This site on VP5 poses a mixed chemical problem. Hydrophobic side chains lie among serines, amides and exposed backbone, across both helix and strand, so a binder must cover greasy surface without stranding polar groups away from water.

The VP5 target sequence: MNVFVYSMRDIKSDFMAPTYSSNDAVAMRNFESAIEQSHDVLFTHRSDFQLFRIGSFDTDTGVLTPEKLPVLIKDGKDVVG

The starting binder, a 125-residue nanobody: DVQLVESGGGLVQPGGSLRLSCAASGFTHNPGYMGWFRQAPGKEREFIGAIDVDVGLKYYAISERGRFTISRDNSKNTLYLQMNSLRPEDTAVYYCAAAFFLFGGVDSASNWAYWGQGTLVTVSS

Predicted complex (target, then binder):
Amino acid sequence: MNVFVYSMRDIKSDFMAPTYSSNDAVAMRNFESAIEQSHDVLFTHRSDFQLFRIGSFDTDTGVLTPEKLPVLIKDGKDVVG
Amino acid sequence: DVQLVESGGGLVQPGGSLRLSCAASGFTHNPGYMGWFRQAPGKEREFIGAIDVDVGLKYYAISERGRFTISRDNSKNTLYLQMNSLRPEDTAVYYCAAAFFLFGGVDSASNWAYWGQGTLVTVSS
Repeated sequence: MNVFVYSMRDIKSDFMAPTYSSNDAVAMRNFESAIEQSHDVLFTHRSDFQLFRIGSFDTDTGVLTPEKLPVLIKDGKDVVG
Repeated sequence: DVQLVESGGGLVQPGGSLRLSCAASGFTHNPGYMGWFRQAPGKEREFIGAIDVDVGLKYYAISERGRFTISRDNSKNTLYLQMNSLRPEDTAVYYCAAAFFLFGGVDSASNWAYWGQGTLVTVSS
């Protein structure tokens, strides 16, 4: 099974521990919902956070294939709710 | 409102087995992650394991690998923890947790947004 690898970036510090999603749409929706439901800095300082796709991972072979450069999927400043 | 309700706790003898359940409701869409933590008296909450709901990848604390198995019933939004070869040191309140997105990794309790009220497991002869 091929899955995509994502990392949230805090522009004031660094890229955070990677996570997996089946596609960009699922990752984006989850990122948006996490911001909308947050009671802390993720909600109040959402413009500091960005979601990137950084590669893919094959769960059958264990092969990790990085993106050439991180691909911006969603900027926290664009999360409306 | 989001609710996570644990069940299946109780008294069990050393070497025994127990299966915990966590029923999830009130989410507008599936969370990205569901997981189990436990808290023994006088200790910090300890990560047990997690499942990525979308892709089905499982994560286990190294210390619990081989004794505990996490699984999920997608049709019922129910997370399970099968615990085997139980020891007195497994006595704790067991918590179900969920998050849409995990920022700093699965094993830190502070990264999880939703928590159940817990179910007590007592391992004693």

All structures and binding outcomes here are computed, not measured. Numbering runs sequentially along each chain rather than by an antibody scheme, and residues belong to the binder unless assigned to the target. Each mutant is built on, and compared with, the current lead, the best design so far.

## Gly32 and Tyr33

Problem: In the CDR1 loop, Gly32 grazes target Asn30, while Tyr33 touches target Thr19 and hydrogen-bonds to the target's Tyr20 backbone. Is binding preserved with methionine in place of Gly32 and histidine in place of Tyr33?

Solution: Yes, predicted binding is essentially preserved, and the starting design remains the lead. Met32 rests against target Thr19 and Asn30, and His33 hydrogen-bonds to that threonine, perhaps offsetting the lost backbone bond.

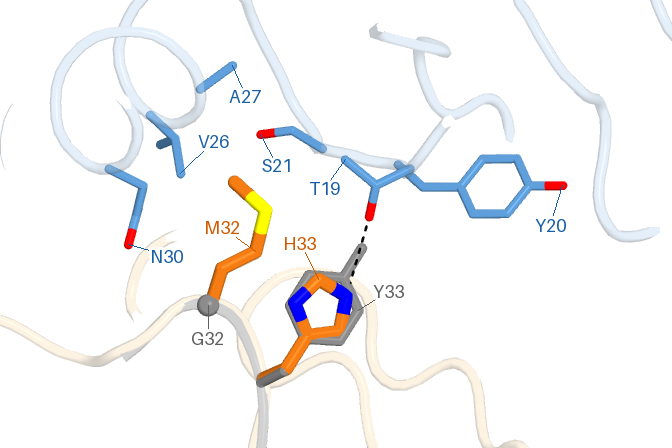
Methionine 32 and histidine 33 near target Thr19, Tyr20 and Asn30, with old side chains gray, new ones orange and target residues blue. Dashes in these pictures mark polar contacts in a single prediction; a bond that most other predictions lack is treated as absent in the text.

## Val55 and Tyr59

Problem: In CDR2, Val55 nestles against target Val3, Ser21 and Ser22, and Tyr59 brushes target Tyr20. Is the binder improved by asparagine in place of Val55 and tryptophan in place of Tyr59?

Solution: It appears not; predicted binding worsens. No reliable pose emerges, so contacts cannot explain why.

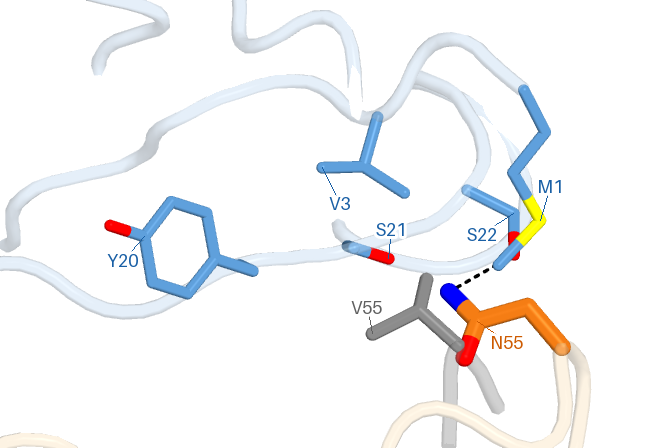
Asparagine in place of Val55, near target Val3, Ser21 and Ser22.

## Asp52 and Phe101

Problem: Asp52 skims target Tyr20, and Phe101 in CDR3 presses against target Asn30, Phe31 and Leu51. What do isoleucine in place of Asp52 and histidine in place of Phe101 do to binding?

Solution: Nothing notable; modelled binding holds steady, and the lead stays. Ile52 settles against target Tyr20, possibly compensating for the more polar His101, which makes only glancing contacts.

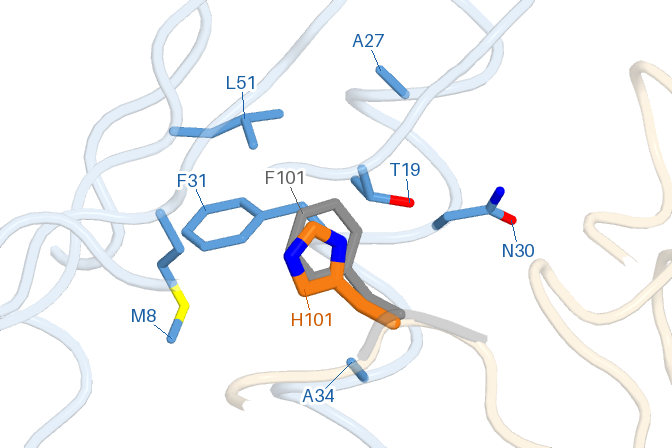
Histidine in place of Phe101, near target Asn30, Phe31 and Leu51.

## Val55 and Leu57

Problem: Val55 covers target Val3, Ser21 and Ser22, and Leu57 leans on target Tyr20. Does binding survive glycine in place of Val55 and threonine in place of Leu57?

Solution: No, predicted binding is greatly reduced. There is no dependable pose, but stripping hydrophobic bulk from CDR2 is a plausible cause.

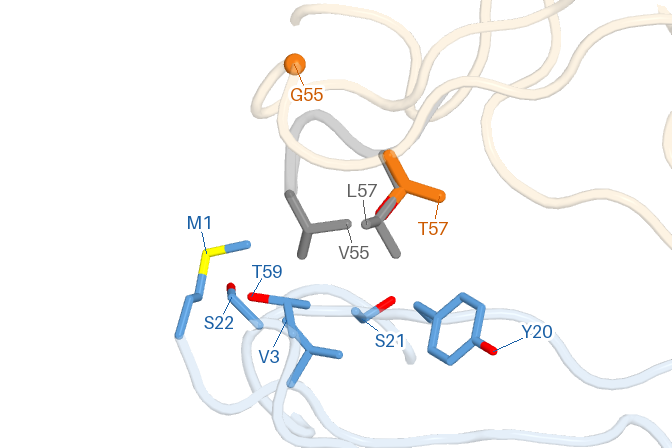
Glycine 55 and threonine 57, laid onto the earlier design's pose, near target Val3 and Tyr20.

## Asp54 and Tyr59

Problem: Asp54 hydrogen-bonds to the side chain and backbone of target Ser22 and touches target Val26; Tyr59 hardly reaches target Tyr20. Do glutamate in place of Asp54 and valine in place of Tyr59 improve the binder?

Solution: Apparently not; computed binding worsens, and the pose is uncertain. Glutamate keeps the charge but may be too long for those bonds.

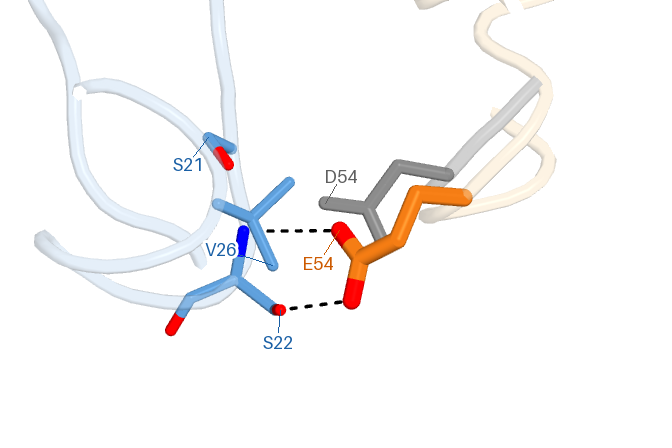
Glutamate in place of Asp54, near target Ser22 and Val26.

## Asp52 and Leu57

Problem: Both residues meet target Tyr20, Asp52 only faintly. What do asparagine in place of Asp52 and phenylalanine in place of Leu57 do to binding?

Solution: They strengthen predicted binding, and this mutant becomes the current lead. Asn52, whose amide can donate a hydrogen bond as aspartate cannot, bonds to the target's Tyr20 backbone. Phe57 spreads its ring across target Val3, Tyr20 and Thr59. Either mutation, or both, could supply the gain.

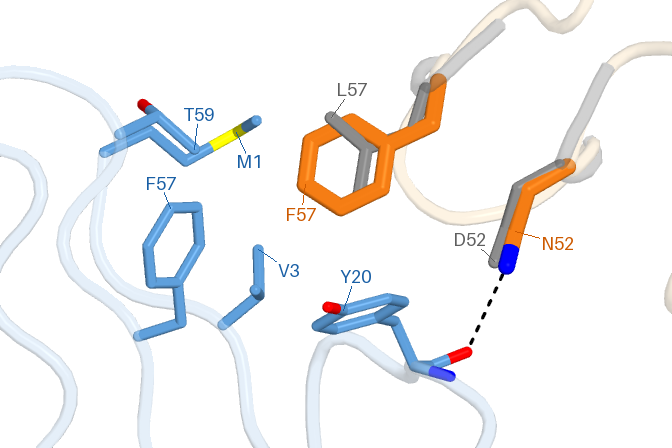
Asparagine 52 and phenylalanine 57 near target Val3, Tyr20 and Thr59.

## His29 and Asp54

Problem: His29 hydrogen-bonds to target Arg29 and Ser33, and Asp54 to target Ser22. Is binding preserved with asparagine in place of His29 and isoleucine in place of Asp54?

Solution: No, it is predicted to fall. Asn29 still finds hydrogen bonds, to target Asn30 and Ser33. The nonpolar Ile54 loses both bonds to target Ser22, the likelier cost.

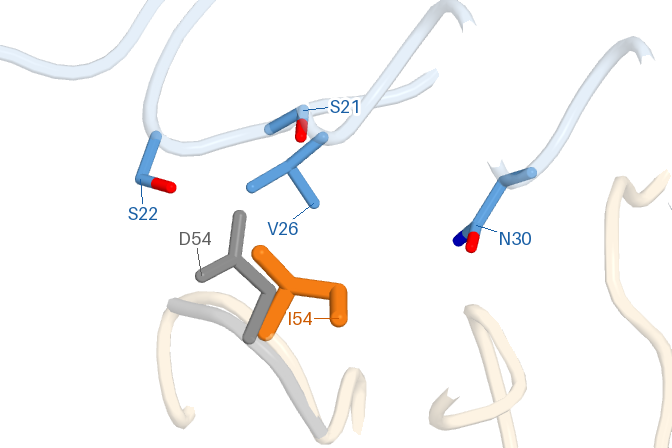
Isoleucine in place of Asp54, near target Ser21, Ser22 and Val26.

## Val55 and Phe100

Problem: Val55 adjoins target Val3, Ser21 and Ser22, while Phe100 lies along the target helix at Asn30, Ser33, Ala34 and Gln37. Is the binder improved by tryptophan in place of Val55 and threonine in place of Phe100?

Solution: It appears not; modelled binding is far worse, with no trustworthy pose. Tryptophan may crowd its site, and threonine may leave the helix uncovered.

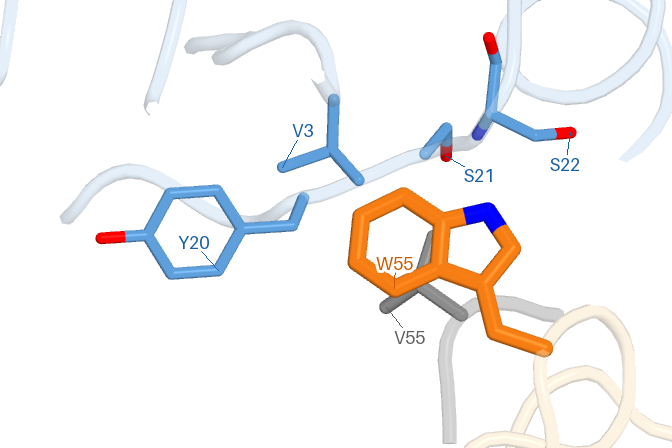
Tryptophan in place of Val55, near target Val3, Ser21 and Ser22.

## Phe100 and Gly105

Problem: Phe100 covers that same helix, and Gly105 has no lasting target contact. What do tyrosine in place of Phe100 and leucine in place of Gly105 do to binding?

Solution: They strengthen computed binding, and both join the current lead. Tyr100 stays against target Ser33, Ala34 and Gln37, while Leu105 reaches target Ala17. That added hydrophobic contact may explain the gain, though neither mutation is tested alone.

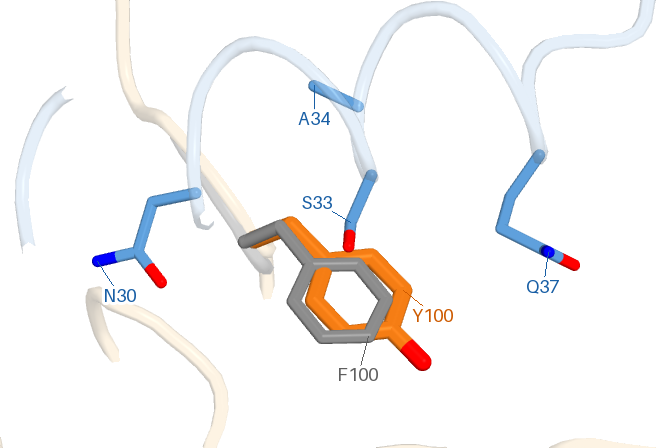
Tyrosine in place of Phe100, near target Ser33, Ala34 and Gln37.

## Thr28 and Asp54

Problem: Thr28 brushes target Ser33, and Asp54 bonds twice to target Ser22. Is binding preserved with glutamine in place of Thr28 and lysine in place of Asp54?

Solution: No, predicted binding drops sharply. Gln28 adds hydrogen bonds to target Ser33, Glu36 and Gln37, but the long, positive Lys54 retains only the contact with target Val26. New bonds elsewhere apparently cannot make up for the aspartate.

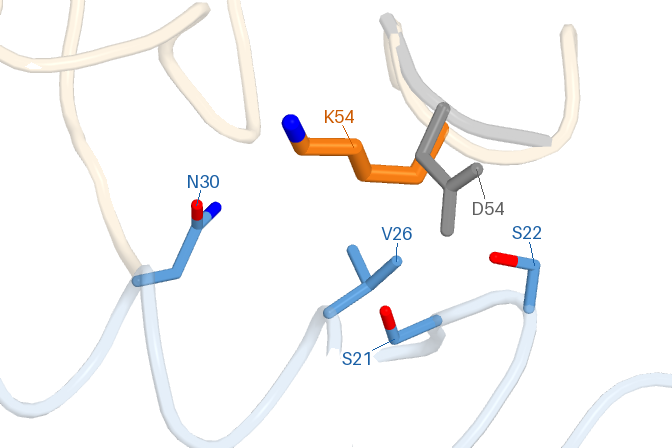
Lysine in place of Asp54, near target Ser22 and Val26.

## His29 and Tyr100

Problem: His29 touches target Arg29 and Asn30 and hydrogen-bonds to target Ser33; Tyr100 lies further along that helix. Do phenylalanines in place of both improve the binder?

Solution: It appears not; predicted binding worsens greatly. Phe100 keeps tyrosine's contacts, whereas Phe29 holds only target Arg29, suggesting that histidine's polar ring matters.

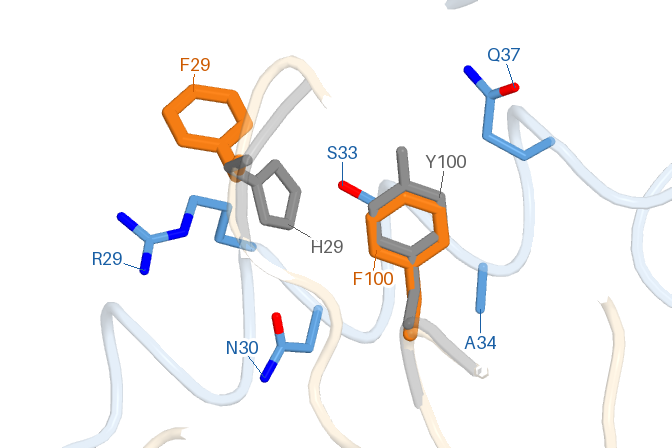
Phenylalanines 29 and 100 near target Arg29, Ser33 and Gln37.

## Gly32 and Tyr100

Problem: Gly32 skims target Asn30, and Tyr100 covers target Ser33, Ala34 and Gln37. What do asparagine in place of Gly32 and leucine in place of Tyr100 do to binding?

Solution: They weaken modelled binding. Leu100 keeps those partners and adds a backbone hydrogen bond, Asn32 only grazes the target, and His29 loses its packing against target Asn30. The contacts offer no clear explanation.

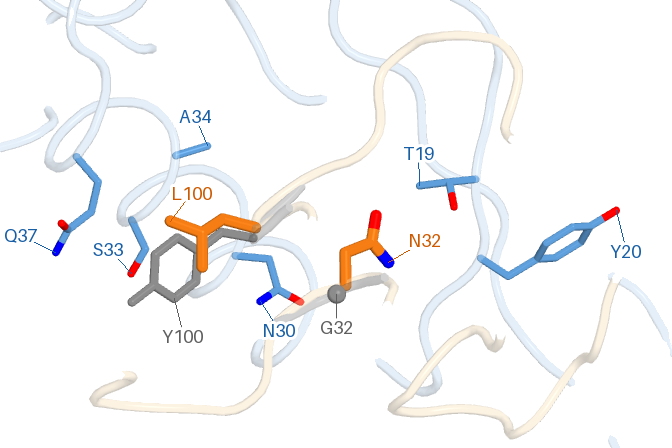
Asparagine 32 and leucine 100 near target Asn30, Ser33 and Gln37.

## Tyr33 and Asp54

Problem: Tyr33 now hydrogen-bonds to target Thr19, and Asp54 still holds target Ser22. Is binding preserved with phenylalanine in place of Tyr33 and threonine in place of Asp54?

Solution: No, computed binding is reduced. Phe33 scarcely reaches target Thr19, and Thr54 keeps only target Val26. The missing serine bonds are again a likely cause.

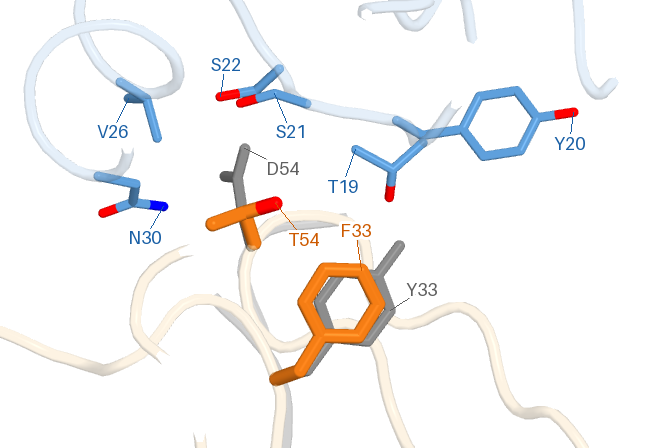
Phenylalanine 33 and threonine 54 near target Thr19, Ser22 and Val26.

## Asn52 and Phe57

Problem: Asn52 bonds to the target's Tyr20 backbone, and Phe57 spans target Val3, Tyr20 and Thr59. Is the binder improved by phenylalanine in place of Asn52 and leucine in place of Phe57?

Solution: Apparently not; predicted binding is much weaker. Phe52 meets target Thr19 and Tyr20 without the hydrogen bond, and Leu57 trades target Tyr20 for target Met1. Both losses may contribute.

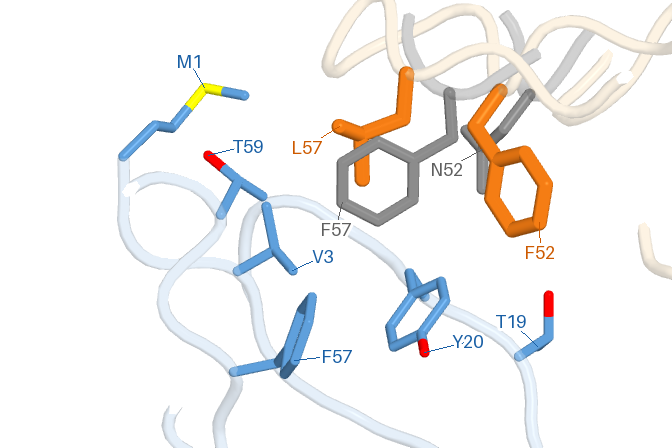
Phenylalanine 52 and leucine 57 near target Val3, Thr19 and Tyr20.

## Tyr100 and Phe101

Problem: Tyr100 lines the target helix, and Phe101 contacts target Thr19, Asn30, Phe31 and Leu51. What do methionine in place of Tyr100 and valine in place of Phe101 do to binding?

Solution: They severely weaken modelled binding. Met100 loses target Gln37, which Tyr114 picks up, and Val101 seems too short to reach the hydrophobic target residues Phe31 and Leu51.

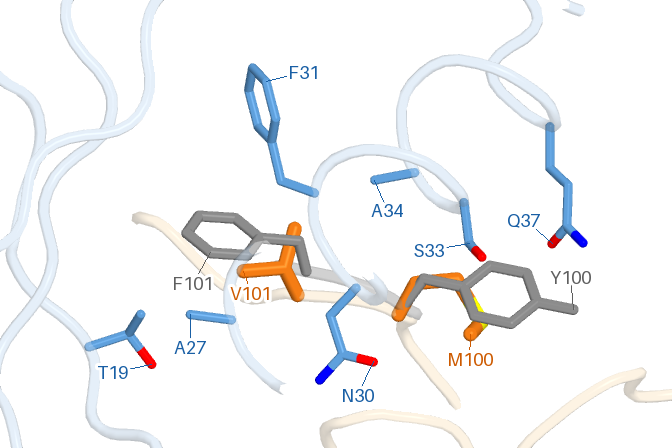
Methionine 100 and valine 101 near target Phe31, Ala34 and Gln37.

## Tyr33 and Phe103

Problem: Tyr33 bonds to target Thr19, and Phe103 sits against target Met8, Met16 and Leu42. Is binding preserved with serine in place of Tyr33 and leucine in place of Phe103?

Solution: Predicted binding is preserved and improved, making this the current lead. Ser33 has no stable target contact, Leu103 keeps target Met8 and Leu42, and Phe101 gains target Met8. Smaller side chains may let CDR3 settle better, though the contacts alone do not explain the gain.

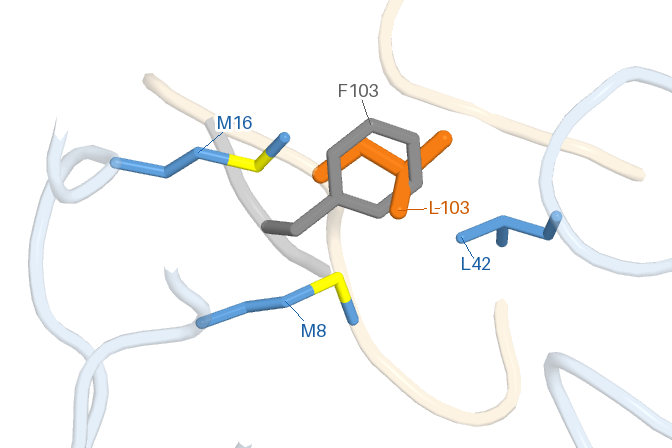
Leucine in place of Phe103, near target Met8, Met16 and Leu42.

## What VP5 wants from a binder

The best design carries Ser33, Asn52, Phe57, Tyr100, Leu103 and Leu105. It has a confidently modelled interface and is predicted to bind far better than the start.

Its sequence: DVQLVESGGGLVQPGGSLRLSCAASGFTHNPGSMGWFRQAPGKEREFIGAINVDVGFKYYAISERGRFTISRDNSKNTLYLQMNSLRPEDTAVYYCAAAYFLLGLVDSASNWAYWGQGTLVTVSS

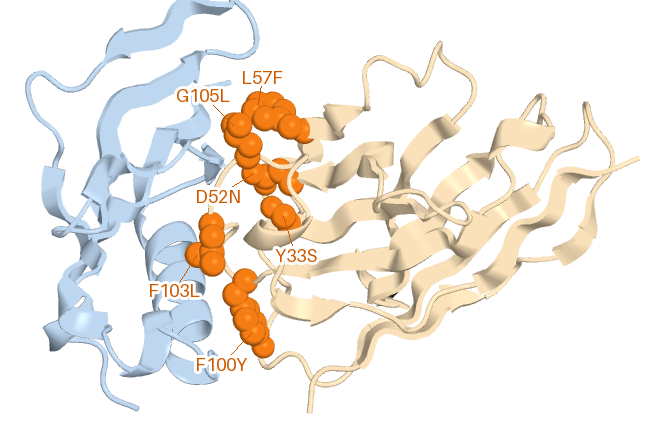
The final complex, target pale blue and binder pale orange, with side chains that differ from the start as orange spheres.

Because the mutations come in pairs, preferences at single positions are inferences. The predictions favor well-placed polar groups: His29 for target Arg29 and Ser33, Asn52 for the target's Tyr20 backbone, and Asp54 for target Ser22.

Around these they favor hydrophobic cover: compact Val55 and aromatic Phe57 over target Val3 and Tyr20, an aromatic ring at 100 along the helix, and Phe101 against target Phe31 and Leu51. Leucine suffices at 103, beside target Met8 and Leu42, and at 105 it extends the interface to target Ala17.

They disfavor replacing Asp54 or Val55, since every such mutant fares worse. They also argue against phenylalanine at the hydrogen-bonding positions 29 and 52, and against giving up the rings at 100 and 101.